User: A phenylalanine stands out among the greasy side chains of the site on this bacterial ATP-binding protein, while another stretch of the site is rich in charges. Here is the target: MLDQKRGRYHLNTPSSSENLGQIRDFVGEIARKAGFTEEYVNKIQIAVDEACTNVVQHAYKGMIPKDIDVLVEVNSDKLTVTVSDQGRGFDPHSFPPLDMNAYFANLKRGGLGIYLIHMLMDEVEFMINPGRKNSVRMVKFLHPVESSERKQNQKILLEKSRERKRHAVSE

And here is the starting 76-residue minibinder: DKKEELKEEKKEAKYEIPRVERLIKFFESEKKKAKDDGGNEKYIKFLEAIEIELMAELPILKPELAILEKLEDDVD

Computed backbone of the complex, before any changes:
């Protein structure tokens, strides 16, 4: 499973702080196999760690905890991590704008985690449906560490697509 | 019950301390890179402010964990 550079990887664990290390390691191994540098692996792990901490600390507060669902999707261009829960969710509009002054005003209210997710990931989307399914989708592009092998695979796929298009037009 | 609350508090503290330490190390590294790049002073001060707030959490969390570990040993 973890030796594939392309694919779809899924981890479901109870929403407990003791399981967050497992999630971090799971995501880190996939990111390394995808070709990210250790610097970028660390950034991805921090963002995921903060997303999962939000679930543990907030989603099921005062409730019987349910699971954290972690989906990692890798292709030649990017890694996408989706963290989901079935708890209360949170209002992403209640967090300050992504700038230093607004962040300082909210530092002790737990805004650091959301800010870090946006700071470290290239794309972030919150899909909040309280009591049903809440998700955060986090994308990191493989820009500065794209492997030579990955670039060659993209070139091969493009040439195969061009061949198929040429044949379709001839017929 | 009180025993169950202590176990949960211990789990949270055991997780929080390494998390805060990882974040401190991350912000220390980012600050160094920003300074080495001849970087934005506003950004460097922002990183410093976050690092200071994170460092202020450790003197609270570490003694709390030590107390919780001692109490849990008595329960076990």
């Amino acid at each position: 499973m973890l030796d594939q550079k392309r694919g779809r990887y899924h981890l479901n664990t109870p929403s407990s702080s003791e399981n967050l290390g497992q999630i971090r390691d799971f995501v880190g191994e996939i990111a390394r196999k995808a070709g990210f540098t250790e610097e970028y692996v660390n950034k991805i792990q921090i963002a995921v760690d903060e997303a999962c901490t939000n679930v543990v600390q907030h989603a099921y507060k005062g409730m019987i905890p349910k699971d954290i669902d972690v989906l990692v999707e890798v292709n030649s261009d990017k890694l996408t991590v989706t963290v989901s829960d079935q708890g209360r969710g949170f209002d992403p509009h209640s967090f300050p704008p992504l700038d230093m002054n607004a962040y300082f005003a909210n530092l002790k209210r737990g805004g650091l985690g959301i800010y870090l997710i946006h700071m470290l990931m290239d794309e972030v989307e919150f899909m909040i449906n309280p009591g049903r399914k809440n998700s955060v989708r986090m994308v990191k592009f493989l820009h500065p560490v794209e492997s030579s092998e990955r670039k060659q695979n993209q070139k091969i796929l493009l040439e195969k697509s061009r061949e198929r298009k040429r044949h379709a037009v001839s017929e | 019950d009180k025993k169950e609350e202590l176990k949960e508090e211990k789990k949270e503290a055991k997780y929080e301390i390494p998390r805060v330490e990882r974040l401190i190390k991350f912000f220390e590294s980012e600050k160094k890179k920003a300074k080495d790049d001849g970087g934005n002073e506003k950004y460097i001060k922002f990183l410093e402010a976050i690092e200071i707030e994170l460092m202020a959490e450790l003197p609270i969390l570490k003694p709390e964990l030590a107390i919780l570990e001692k109490l849990e040993d008595d329960v076990d």

How do they meet?

Expert: All structures and binding effects here come from computer models, with nothing measured. That phenylalanine is the target's F104, which the binder's second helix covers along with target M100, Y103 and L112. The first helix runs from target S17 and E18, past D49 and E50, to L116 and L120. Changes always refer to the binder, and the baseline is the best design so far.

User: Does F27Y+L47A leave the target bound more firmly than the starting design does?

Expert: No, far less firmly, by prediction. Binder F27 rests on target L116 and L47 grazes target M119, but the mutant has no reliable placement. A hydroxyl in greasy surroundings or the loss of leucine's bulk could be responsible.

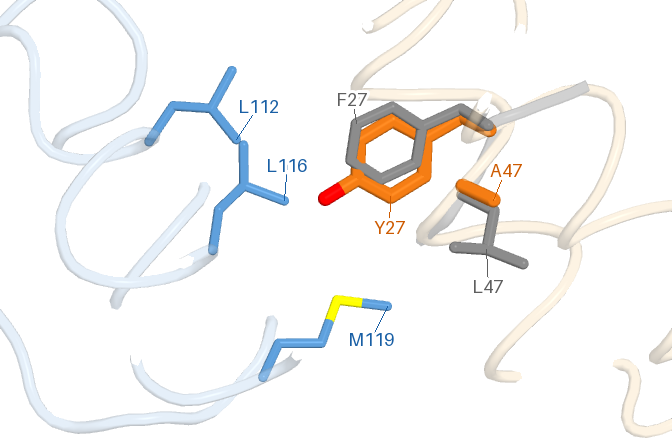
F27Y+L47A overlaid on the earlier pose near target L112, L116 and M119, with old side chains gray, new ones orange and target residues blue. Dashes in these pictures mark polar contacts in a single prediction; the text follows the consensus of the predictions, so the two can differ.

User: With E12Y, would you call the result a stronger or weaker binder?

Expert: Weaker, in the model. The glutamate only brushes target S17, and the tyrosine only brushes target Q57 and R109. The ring apparently finds no snug seat, though such faint contacts explain little.

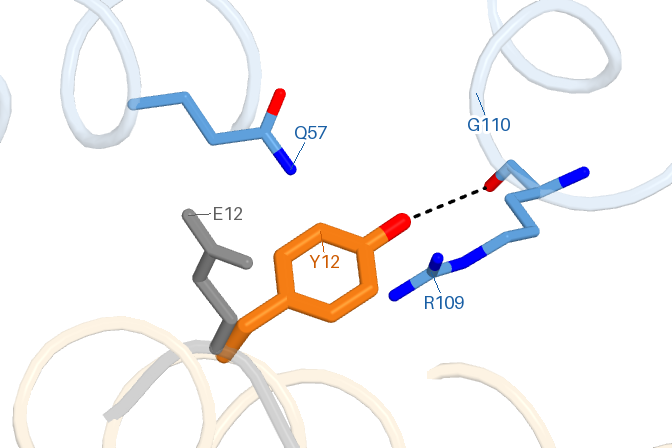
E12Y near target Q57 and R109, with the old binder overlaid on the new pose.

User: Does the binder bind better with Y15W+E30Q?

Expert: Yes, far better, as predicted, and this becomes the baseline. Binder Y15 lies against target S17, whereas the larger tryptophan reaches target L20 and D49 and hydrogen-bonds to T53. Binder E30 sits near the like-charged target E39; neutral glutamine removes that pairing and skims target M119. Both plausibly help, but their shares are unknown.

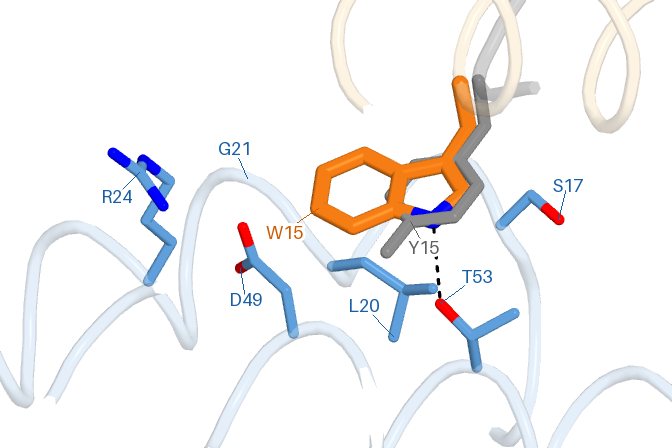
Y15W among target S17, L20, D49 and T53.

User: I'm curious whether E16Q+Q30E holds the target more firmly than that baseline.

Expert: No, the computed hold is far less firm. Binder E16 hydrogen-bonds to target Q57, while glutamine merely grazes Q57 and T53. Position 30 again puts negative charge beside target E39, and binder R19 stops leaning on target T53. The lost bond and renewed repulsion may both contribute.

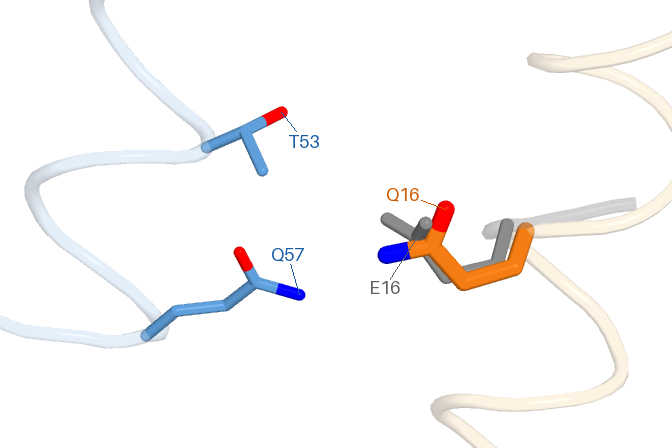
E16Q beside target T53 and Q57.

User: Would E16H+F46Y make a stronger or weaker binder?

Expert: Much weaker, the prediction says, with no trustworthy pose. Besides replacing the glutamate that bonds to target Q57, it alters binder F46, which nestles among target M100, Y103, F104 and Y115. A hydroxyl there may be costly to bury, but either change could be to blame.

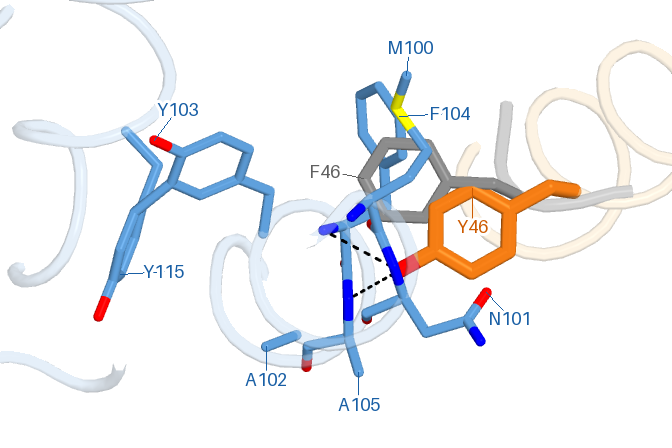
F46Y among target M100, Y103, F104 and Y115.

User: Is binding better with W15S+K33T?

Expert: No, it is predicted to be far worse, and the docking becomes uncertain. Serine is too small to span target L20, D49 and T53 as tryptophan does, and threonine cannot keep binder K33's salt bridge to target E39. Either loss could matter.

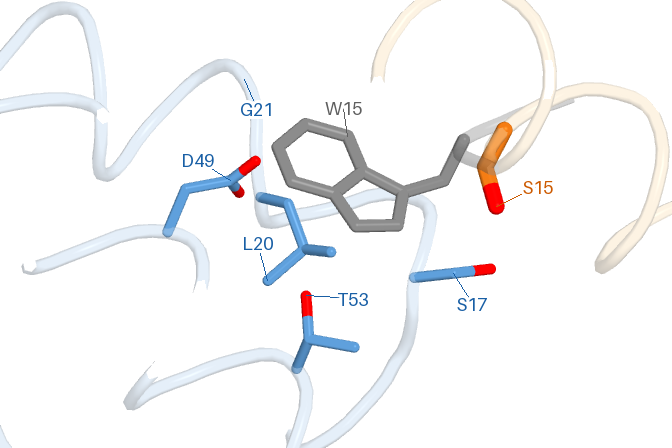
W15S near target L20, D49 and T53.

User: Does R22L give a firmer grip on the target?

Expert: No, the modelled grip is far looser, with no settled pose. Binder R22 lies against target R24, a like charge, but also forms a salt bridge with target D49. Leucine removes both, so the bridge seems to outweigh the repulsion.

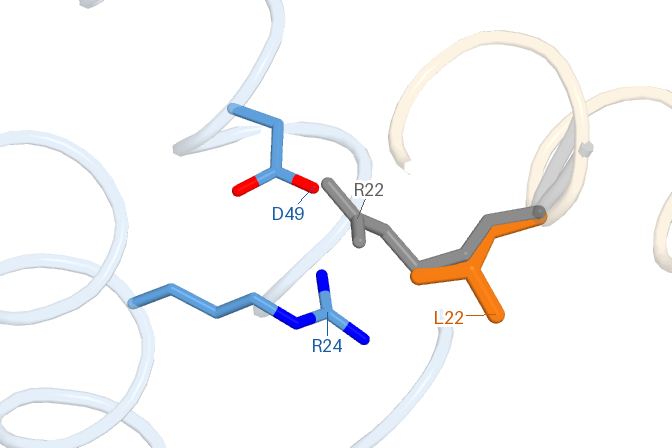
R22L overlaid on the earlier pose beside target R24 and D49.

User: If K42M+L54H were made, would the binder be stronger or weaker?

Expert: Far weaker in prediction, and not placed with any certainty. Binder K42 only skims target N101, and L54 only skims target L112. Polar histidine may suit that greasy neighbor poorly, but these light contacts don't account for so large a drop.

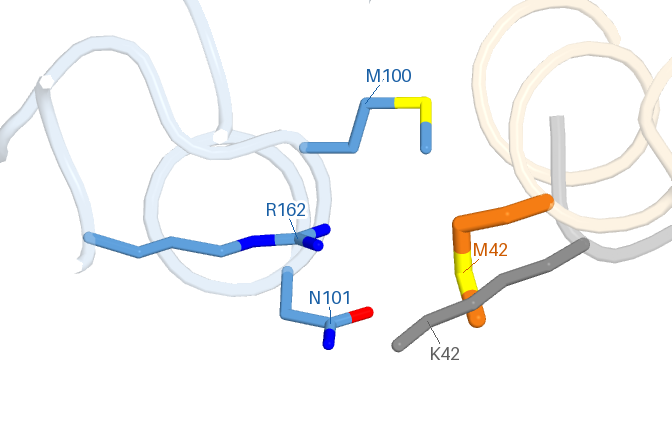
K42M overlaid on the earlier pose near target M100 and N101.

User: Does F27W improve binding?

Expert: No, computed binding is far worse, without a dependable pose. Phenylalanine fits against target L116, and the bulkier indole, with its polar NH, may not fit the same space.

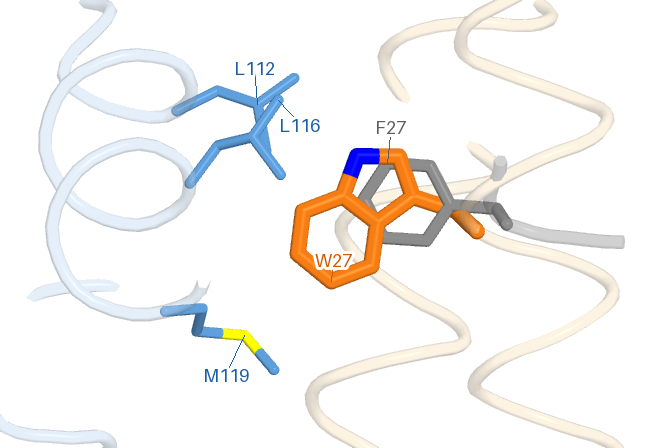
F27W near target L112, L116 and M119.

User: What about F27Y alone: is the target held more firmly?

Expert: No, far less firmly in the model, and the placement is again unreliable. One added hydroxyl is enough. Together with the tryptophan result, this suggests that the spot by target L116 wants a nonpolar ring no bigger than phenylalanine.

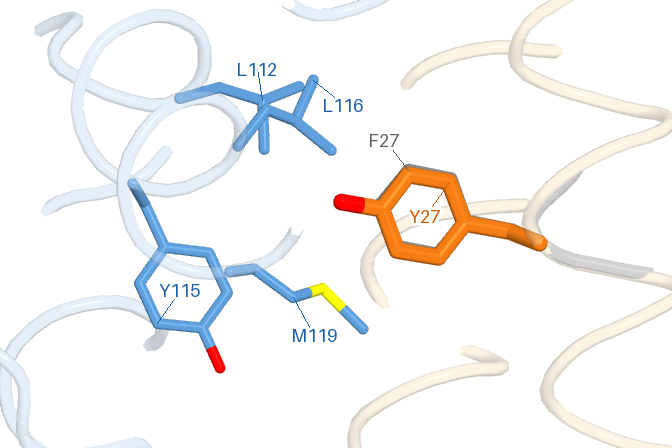
F27Y overlaid on the earlier pose near target L112, L116 and M119.

User: Stronger or weaker with F26H+K42L?

Expert: Much weaker, by prediction, with no clear way of docking. Binder F26 fills a hydrophobic patch of target I46, M119 and L120, which smaller, polar histidine probably suits less well. Yet K42, despite hardly reaching target N101, has now changed in two mutants that fare badly, so it can't be dismissed.

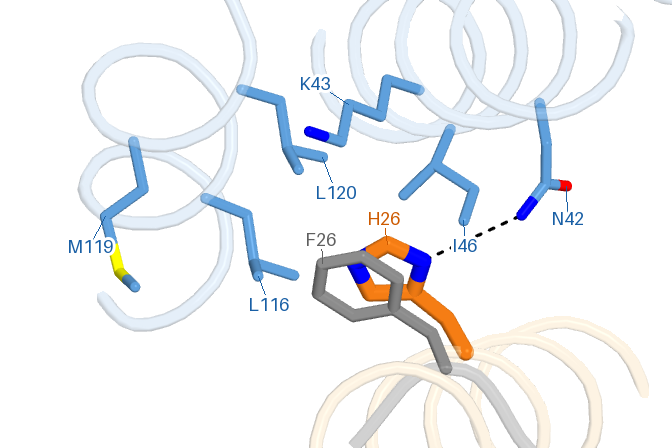
F26H near target I46, M119 and L120.

User: Does the binder do better with R22Q+L23I?

Expert: No, it is expected to bind far worse, and its pose is in doubt. Glutamine, like leucine earlier, lacks the charge to pair with target D49. Isoleucine also branches closer to the backbone, which may disturb the fit that binder L23 has against target L116.

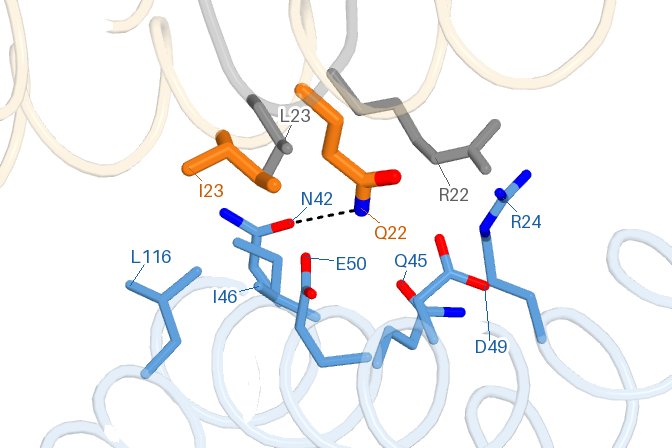
R22Q+L23I near target R24, D49 and L116.

User: I'd like to know whether Q30N tightens the hold.

Expert: No, the predicted hold is far looser, with no convincing pose. Binder Q30 makes only glancing contact with target M119, which doesn't explain this. Asparagine is shorter and less suited to helices, so avoiding negative charge is apparently not all that matters here.

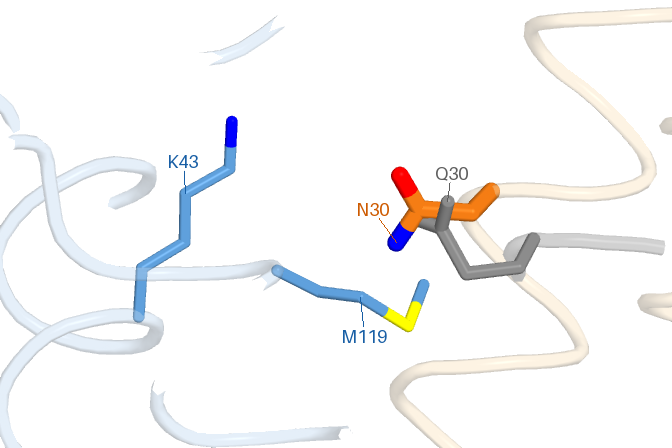
Q30N near target K43 and M119.

User: Would you call K11A a stronger or weaker binder?

Expert: Stronger, as modelled, and it is the new baseline. Lysine's salt bridge to target E18 goes, but alanine tucks against target S17 and E18, and binder E8 gains hydrogen bonds to target S16 and S17, including the S17 backbone. The small side chain likely lets the helix settle closer.

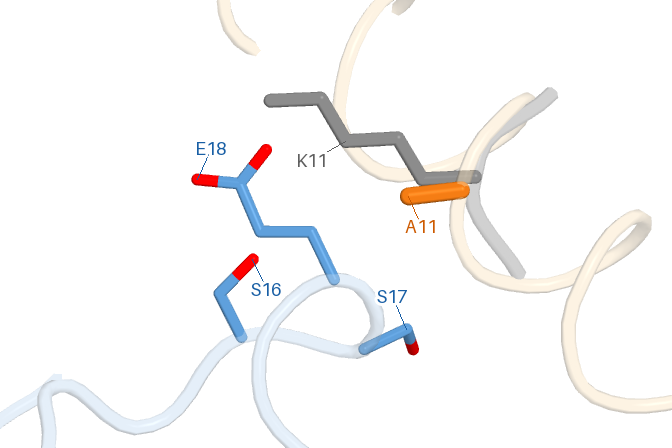
K11A beside target S16, S17 and E18.

User: Does L23Q+L61F bind the target better?

Expert: No, predicted binding is worse. Binder L23 rests against target L116, whereas glutamine meets target I46 and hydrogen-bonds to E50. Position 61 goes from no steady contact to brushing target R109. The pose shifts, and binder Q30 gains a hydrogen bond to target E39, but binder E8 loses its bonds to target S16 and S17. The new contacts seem not to repay the losses.

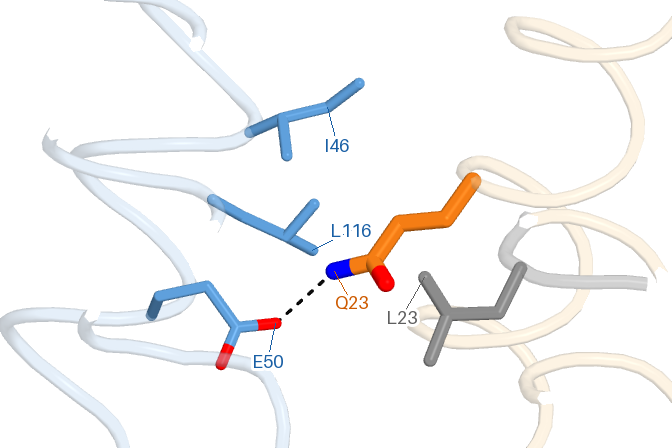
L23Q among target I46, E50 and L116.

User: Is the target bound more firmly with E53H?

Expert: No, about as firmly, by computation, so the baseline stays. The glutamate lies along target L107 and K108, and histidine keeps only L107. The negative charge appears dispensable here.

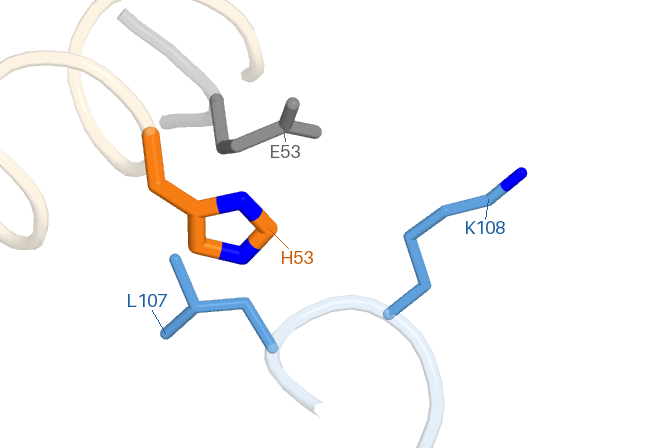
E53H beside target L107 and K108.

User: Would I50V+E57R be stronger or weaker?

Expert: Neither; predicted binding is comparable, and the baseline is unchanged. Binder I50 contacts target Y103 and L112, while the shorter valine keeps just L112. Position 57 has no steady partner with either charge, which may be why the reversal is tolerated.

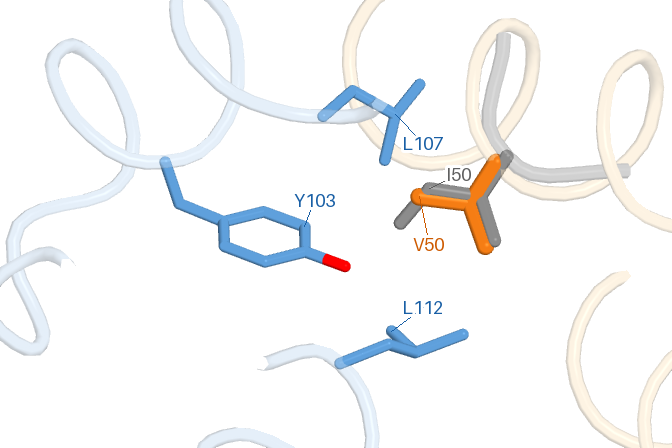
I50V near target Y103, L107 and L112.

User: Which design comes out best, and what does this target want?

Expert: The best carries K11A+Y15W+E30Q, with a confidently modelled interface and far better predicted binding than the start. Its sequence is: DKKEELKEEKAEAKWEIPRVERLIKFFESQKKKAKDDGGNEKYIKFLEAIEIELMAELPILKPELAILEKLEDDVD

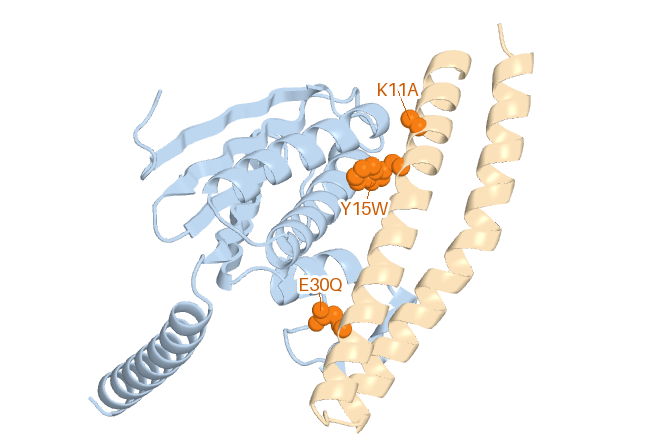
The whole final complex, with the target pale blue, the binder pale orange and side chains that differ from the start as orange spheres.

At the polar end, the predictions favor a small residue at binder position 11, which seems to let binder E8 reach target S16 and S17. They favor glutamates at 12 and 16 facing target Q57, and tryptophan at 15 across target L20, D49 and T53. Arginines at 19 and 22 pair with target E50 and D49, though only 22 is probed. At 30, glutamine is preferred to asparagine and probably to glutamate.

On the greasy side, they favor binder L23 and F27 against target L116, F26 on target I46, M119 and L120, and F46 by target Y103 and F104. The evidence is clearest for F27, since the others change only in pairs, as do 15 and 16. Binder positions 50, 53 and 57 look more forgiving. The predictions argue against removing the charge at 22, enlarging the ring at 27, and putting polar groups into the hydrophobic patches.